Nanobody design against an antibiotic biosynthesis monooxygenase

The target is antibiotic biosynthesis monooxygenase from Syntrophomonadaceae bacterium: MITVISELSLKPGKLSVFIEGWAEIVEEYRKEPACHAYNVFVDKNNENVCFMIGKWDDEQAYQNHLESPAYKRAYTYSIGWLTREPETVICRKVI

The starting nanobody, numbered sequentially along its chain, is: EVQLVESGGGLVQAGGSLRLSCVASGIKLDNFAYAWYRQPPGNERDWVATIFFDKTFYADSVKGRFTVSRDNAKNTLYLQMNSLEPEDTATYYCWDKRRQIWGQGTLVTVSS

Backbone model:
């Protein structure tokens, strides 16, 4: 099982509208058999920064997710609200 | 060995144009996200443009002036830069999002 963390840098003042569009996307991701959890967080001290945290079976499952229609729609929706590309790290659990 | 190699940088006068190329080797370009970034002297890397499947996206600072494209037959990503300004001076990098690999960079200098 891996954890994938993506940092999204929003254009100023866009948090509320951005997360409204993501509500359906999260529901679709959570229906994927390889998705064990998917949550969206905002930096408590900077509302322009969001973290998308997903748990996946393994790296191959995550790569398959990147090919999904849900991911394509999420990426296309998100990029117009951002100041830059999402920054993603793929993590293994160590504790 | 997977590599991305940028070329086409150089010195150009303000108002001019350049076309950057990013040639992939060791892989075939796919339809996932490929991006151009730039790093002005003494600054962090800034996102410039992305191509993702049949869609393109641009930073506000380059919209209408820059065009990103992909030629899978040539295994090459392009950045067409028009109406160049001195503020566009930077080292330009291509980036493969799926594999998280960077090119080595090509310097663009825009003189007034």
């Amino acid at each position: 099982m891996i954890t994938v963390i993506s940092e999204l840098s929003l254009k100023p003042g866009k948090l509320s509208v951005f997360i409204e569009g993501w509500a359906e996307i999260v529901e679709e991701y959570r229906k994927e058999p390889a998705c064990h959890a998917y949550n969206v967080f905002v930096d408590k001290n900077n509302e322009n920064v969001c973290f998308m945290i997903g748990k996946w079976d393994d790296e191959q499952a995550y790569q398959n997710h990147l090919e999904s229609p849900a991911y394509k729609r999420a990426y296309t929706y998100s990029i117009g609200w951002l100041t830059r590309e999402p920054e993603t790290v793929i993590c293994r659990k160590v504790i | 060995e997977v590599q991305l190699v940028e070329s086409g940088g150089g010195l150009v006068q303000a108002g001019g144009s350049l076309r950057l190329s990013c040639v992939a080797s060791g892989i075939k370009l796919d339809n996932f996200a490929y991006a151009w970034y730039r790093q002005p002297p003494g600054n962090e890397r800034d996102w410039v443009a992305t191509i993702f499947f049949d869609k393109t996206f641009y930073a506000d600072s380059v919209k209408g002036r820059f065009t990103v494209s992909r030629d899978n037959a040539k295994n090459t990503l392009y950045l067409q830069m028009n109406s160049l300004e001195p503020e566009d001076t930077a080292t330009y990098y291509c980036w493969d999002k799926r594999r998280q690999i960077w090119g080595q960079g090509t310097l663009v200098t825009v003189s007034s």

All structures and effects described here come from computation, not experiment.

The first step changes the binder's F to H at position 32 in CDR1 and F to D at position 52 in CDR2. The modelled interaction gets much weaker, with no reliable pose. F32 lay against target L66 and Y71, and F52 against Y71, K72 and Y75. Polar replacements probably suit this largely aromatic patch poorly. The starting design remains the incumbent.

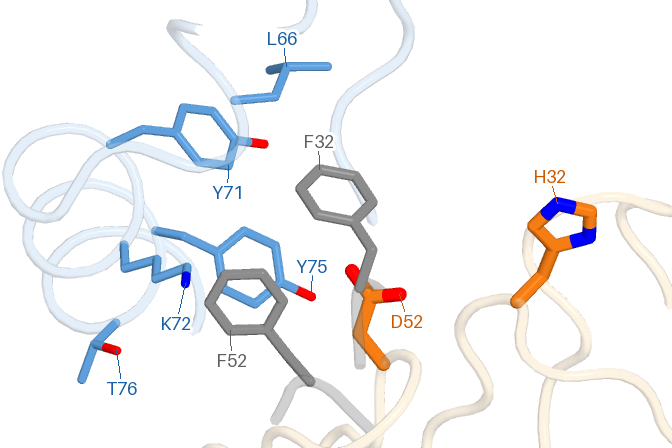
F to D at 52 and F to H at 32 near target L66, Y71, K72 and Y75, with old side chains gray, new ones orange and target residues blue. Only one of the repeated predictions is pictured each time, with dashes for its possible hydrogen bonds; the description keeps to bonds found in a majority of the models.

The next step changes F to Q at position 53 and F to V at position 57, both in CDR2, and predicted affinity decreases. Q53 only grazes target K72, where the ring rested, and V57 keeps target I79 but loses T76. Elsewhere, the binder's framework D60 loses its salt bridge to target K11, and K97 its hydrogen bond to the target's P86 backbone. Both changes are dropped.

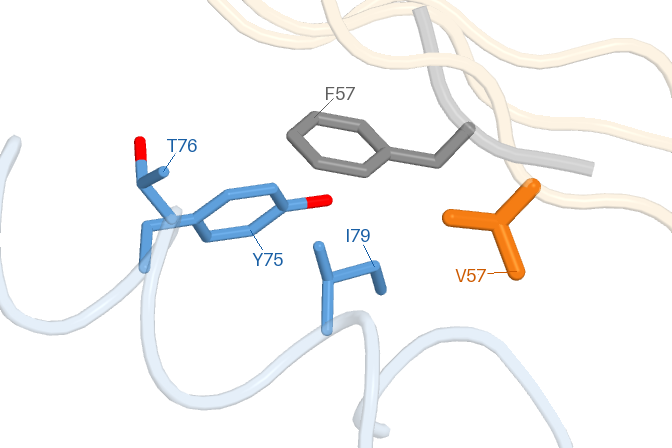
F to V at 57, with target Y75, T76 and I79.

With F to D at position 53 and R to D at position 98 in CDR3, the design is predicted to bind far worse and finds no dependable placement. Binder R98 had a hydrogen bond to target Q63 and a salt bridge to E67. Aspartate would face that glutamate with a like charge, a plausible cost alongside the missing ring at 53.

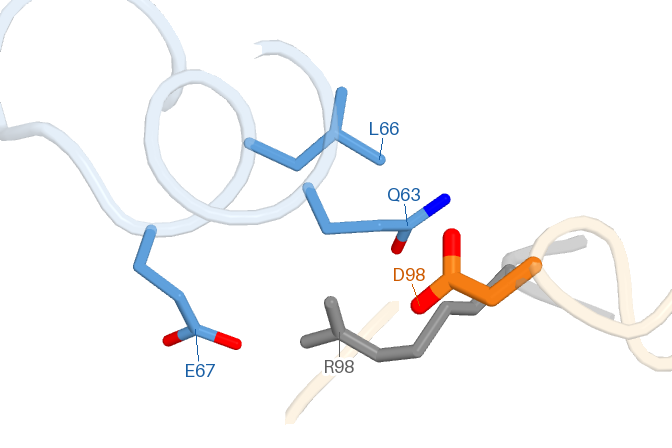
R to D at 98, laid onto the earlier pose, with target Q63, L66 and E67.

Changing F to S at position 52 and W to V at position 95 in CDR3 is computed to be strongly unfavorable. The model cannot place this variant with confidence. Binder F52 covered the target's two tyrosines and W95 lay against target E85, so the small replacements probably leave gaps at both sites.

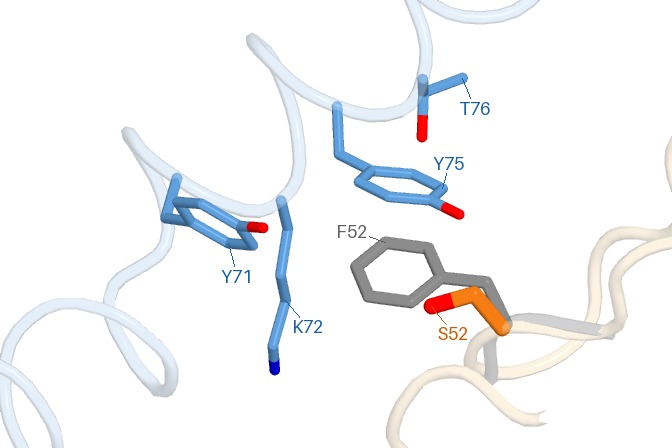
F to S at 52, laid onto the earlier pose, with target Y71, K72 and Y75.

The following step pairs A to G at position 33 in CDR1 with R to L at position 98. The modelled interaction gets weaker. Glycine lacks the methyl group that touched target Y75, and L98 reaches target Q63 but can make neither of arginine's polar bonds. Neighboring contacts shift too, with binder F32 trading target Y71 for E67. The incumbent stays.

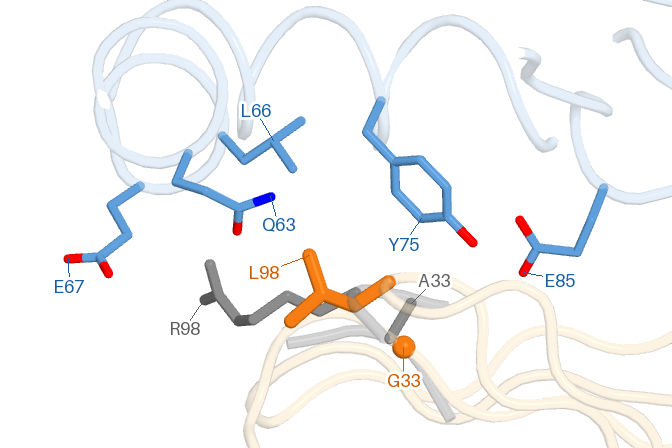
R to L at 98 and A to G at 33, with target Q63, E67 and Y75.

After T to I at position 50 in CDR2 and F to N at position 52, predicted affinity decreases sharply and the pose becomes uncertain. Binder T50 made a hydrogen bond to target E85, which isoleucine's side chain cannot supply. Asparagine also offers much less surface than F52 did to the target's tyrosines. Either loss could be responsible.

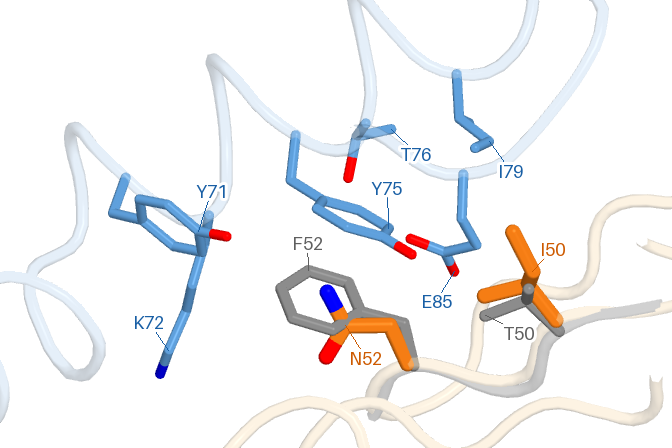
F to N at 52 and T to I at 50, laid onto the earlier pose, with target Y71, Y75 and E85.

A step with F to L at position 32 and T to F at position 50 is predicted to bind much worse. No trustworthy pose emerges. Leucine is smaller than the ring that touched target L66 and Y71, while phenylalanine at 50 removes the hydroxyl bonded to target E85 and may crowd that site.

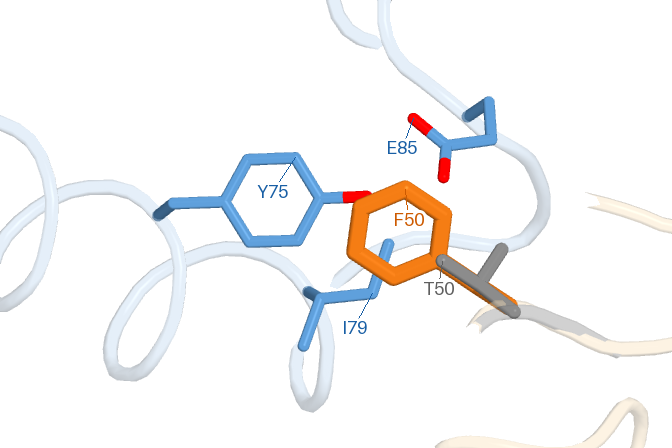
T to F at 50, laid onto the earlier pose, with target Y75, I79 and E85.

Next come F to Y at position 53 and Q to K at position 100 in CDR3. Predicted affinity increases, and this design becomes the incumbent. Y53 rests on target K72 as phenylalanine did, and K100 keeps the hydrogen bond to the target's T88 backbone. These unchanged contacts do not explain the gain or show which change supplies it.

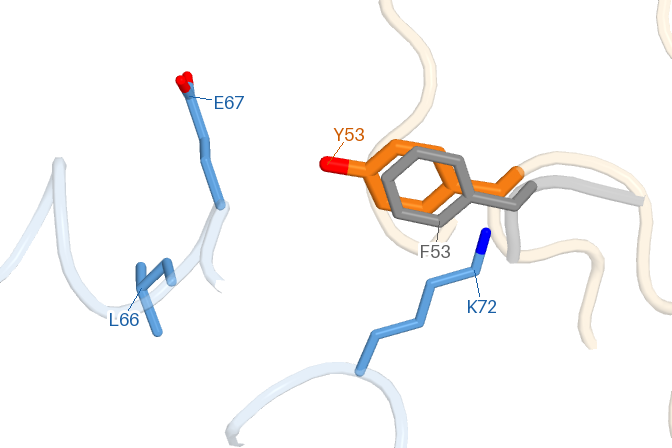
F to Y at 53, with target L66, E67 and K72.

On this new base, Y to H at position 53 and F to S at position 57 make the modelled interaction far weaker. There is no reliable pose. Histidine offers target K72 a smaller, more polar ring, and serine probably cannot cover target T76 and I79 as F57 did.

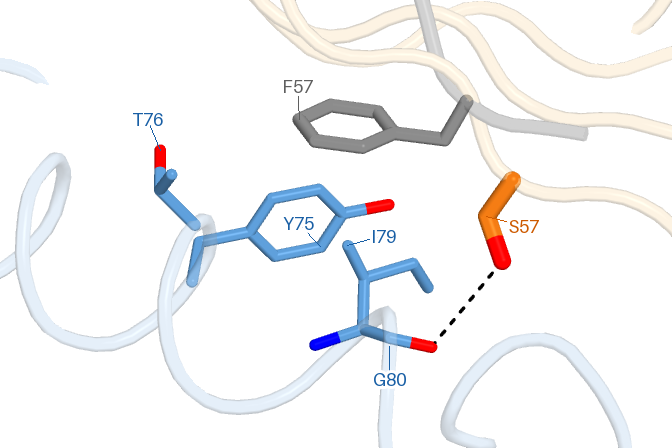
F to S at 57, with target Y75, T76 and I79.

The combination of F to Y at position 32 and F to L at position 52 is computed to be highly unfavorable. Although both changes look conservative, the binder's placement becomes doubtful. Leucine may lack the flat face needed against target Y71 and Y75, or the added hydroxyl at 32 may fit poorly beside target L66.

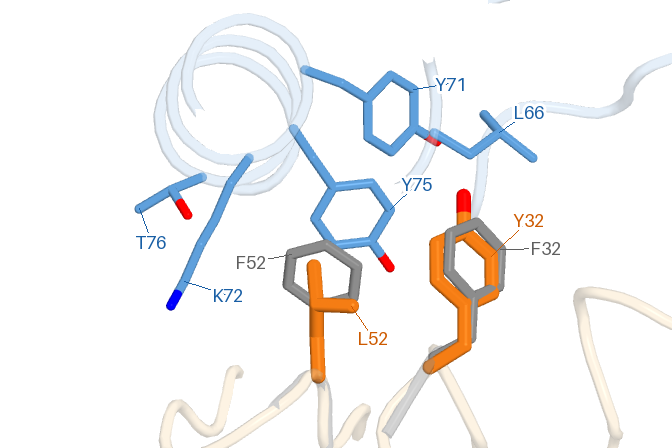
F to L at 52 and F to Y at 32, laid onto the earlier pose, with target L66, Y71 and Y75.

With F to R at position 57 and R to S at position 98, predicted affinity decreases greatly. The complex has no convincing arrangement. Arginine brings a charge to the site beside hydrophobic target I79, and serine is probably too short to keep the hydrogen bond that R98 makes to target Q63.

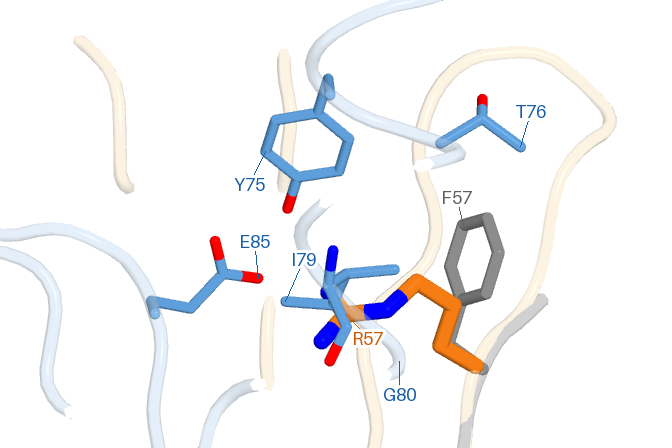
F to R at 57, laid onto the earlier pose, with target T76, I79 and E85.

Another step changes D to N at position 54 in CDR2 and F to I at position 57, and is predicted to bind far worse. Binder D54 only brushed target K72, and N54 holds no consistent contact. I57, like valine earlier, keeps target I79 and loses T76. Removing a negative charge near the lysine may matter, but these small contact differences hardly explain so large a drop.

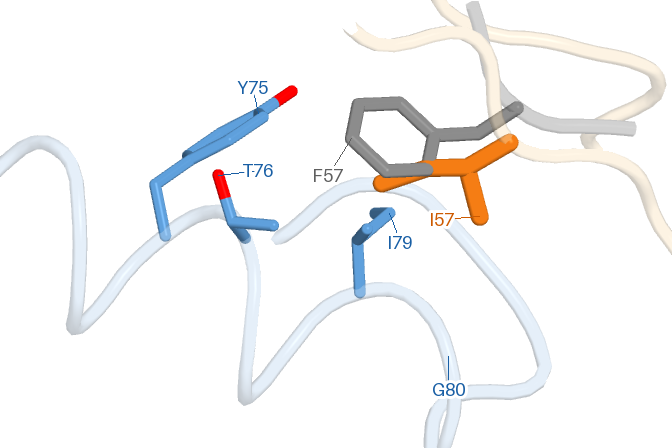
F to I at 57, with target T76 and I79.

When F to L at position 32 is combined with F to M at position 57, the modelled interaction gets stronger, and both changes enter the incumbent. L32 keeps target L66 and gives up Y71. M57 keeps target I79 and exchanges T76 for R84, in the loop beyond the helix. Binder W47 and K97 gain packing against target E85, while binder Y37 loses it and K97 leaves target Y75.

Methionine's flexible, unbranched chain may reach toward the loop in a way that valine and isoleucine do not, though the credit belongs to the pair. Leucine at 32 is evidently tolerated here, which casts suspicion on phenylalanine at 50 in their earlier pairing.

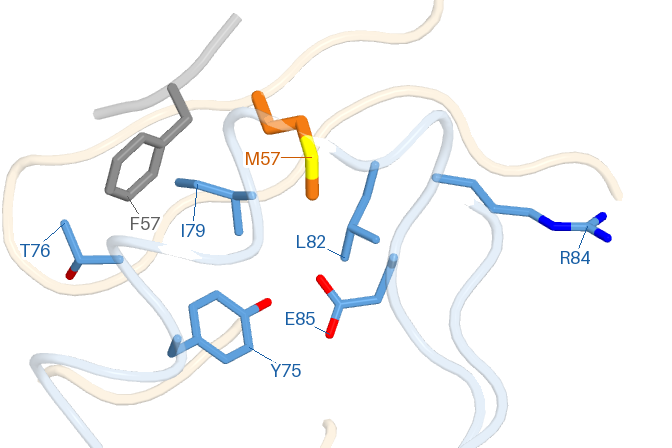
F to M at 57, with target I79, R84 and E85.

The next step makes L to F at position 32 and A to G at position 33. Predicted affinity decreases steeply. F32 regains target Y71, but G33 has no lasting contact with Y75, and binder K97 loses both its packing on target E85 and its bond to the P86 backbone. The restored ring contact appears not to offset these losses.

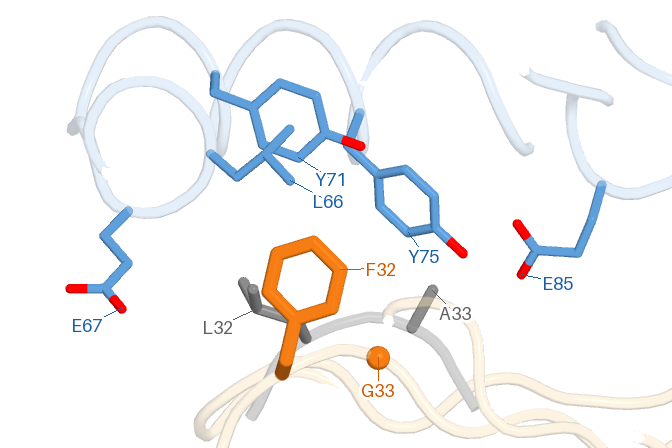
L to F at 32 and A to G at 33, with target L66, Y71 and Y75.

Pairing A to G at position 33 with M to F at position 57 is computed to be very unfavorable. F57 returns to target T76 and leaves R84, while G33 only skims target Y75. Binder A35 and Y37 gain contact with target E85, but W47 and K97 lose theirs, including the K97 salt bridge. Glycine may loosen CDR1 as well as uncover the tyrosine, although it is never tested alone.

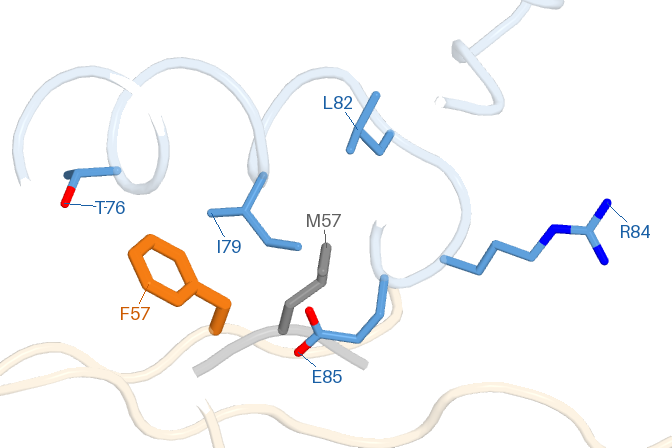
M to F at 57, with target T76, I79 and R84.

Changing Y to Q at position 53 and M to I at position 57 makes the modelled interaction much weaker. No dependable pose is found. The binder gives up the ring against target K72, and branched isoleucine probably cannot span target I79 and R84 as methionine did. The incumbent is unchanged.

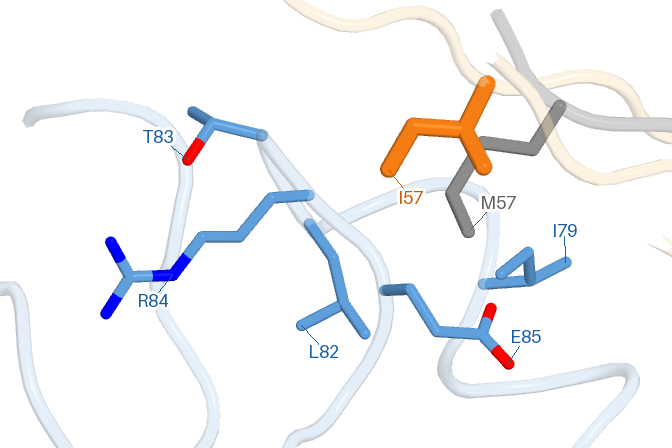
M to I at 57, with target I79, R84 and E85.

The best design overall carries L32, Y53, M57 and K100. It is predicted to bind far better than the start, with moderate confidence in the modelled interface. Its sequence is: EVQLVESGGGLVQAGGSLRLSCVASGIKLDNLAYAWYRQPPGNERDWVATIFYDKTMYADSVKGRFTVSRDNAKNTLYLQMNSLEPEDTATYYCWDKRRKIWGQGTLVTVSS

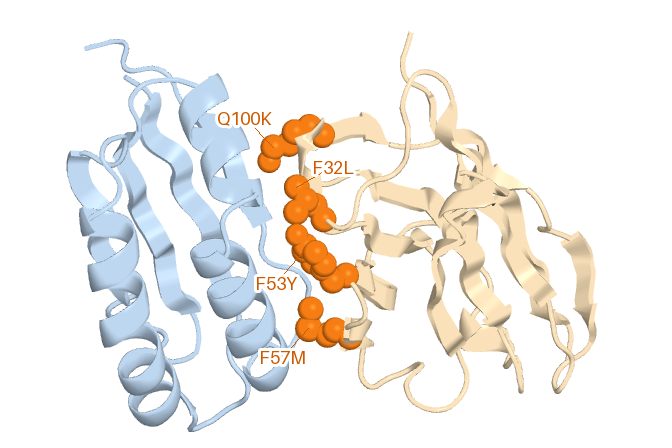
The final complex, with the target pale blue, the binder pale orange and side chains that differ from the start as orange spheres.

The predictions favor a binder that covers the target's helical face with nonpolar side chains and meets its two glutamates with polar ones. On the helical face, that means F52 against target Y71, K72 and Y75, A33 against Y75, and a large aromatic at 53 against K72. Leucine at 32 against target L66 is favored together with methionine at 57 against I79 and R84. For the polar contacts, binder T50 and K97 engage target E85, R98 bonds to Q63 and E67, and K97 and K100 hold the backbone of P86 and T88.

The predictions argue against replacing F52, T50 or R98, against glycine at 33, and against small, branched or charged residues at 57. Binder D30 still sits near the like charge of target E67, and changing it is untested. Because every step combines two changes, these position-by-position preferences remain inferences.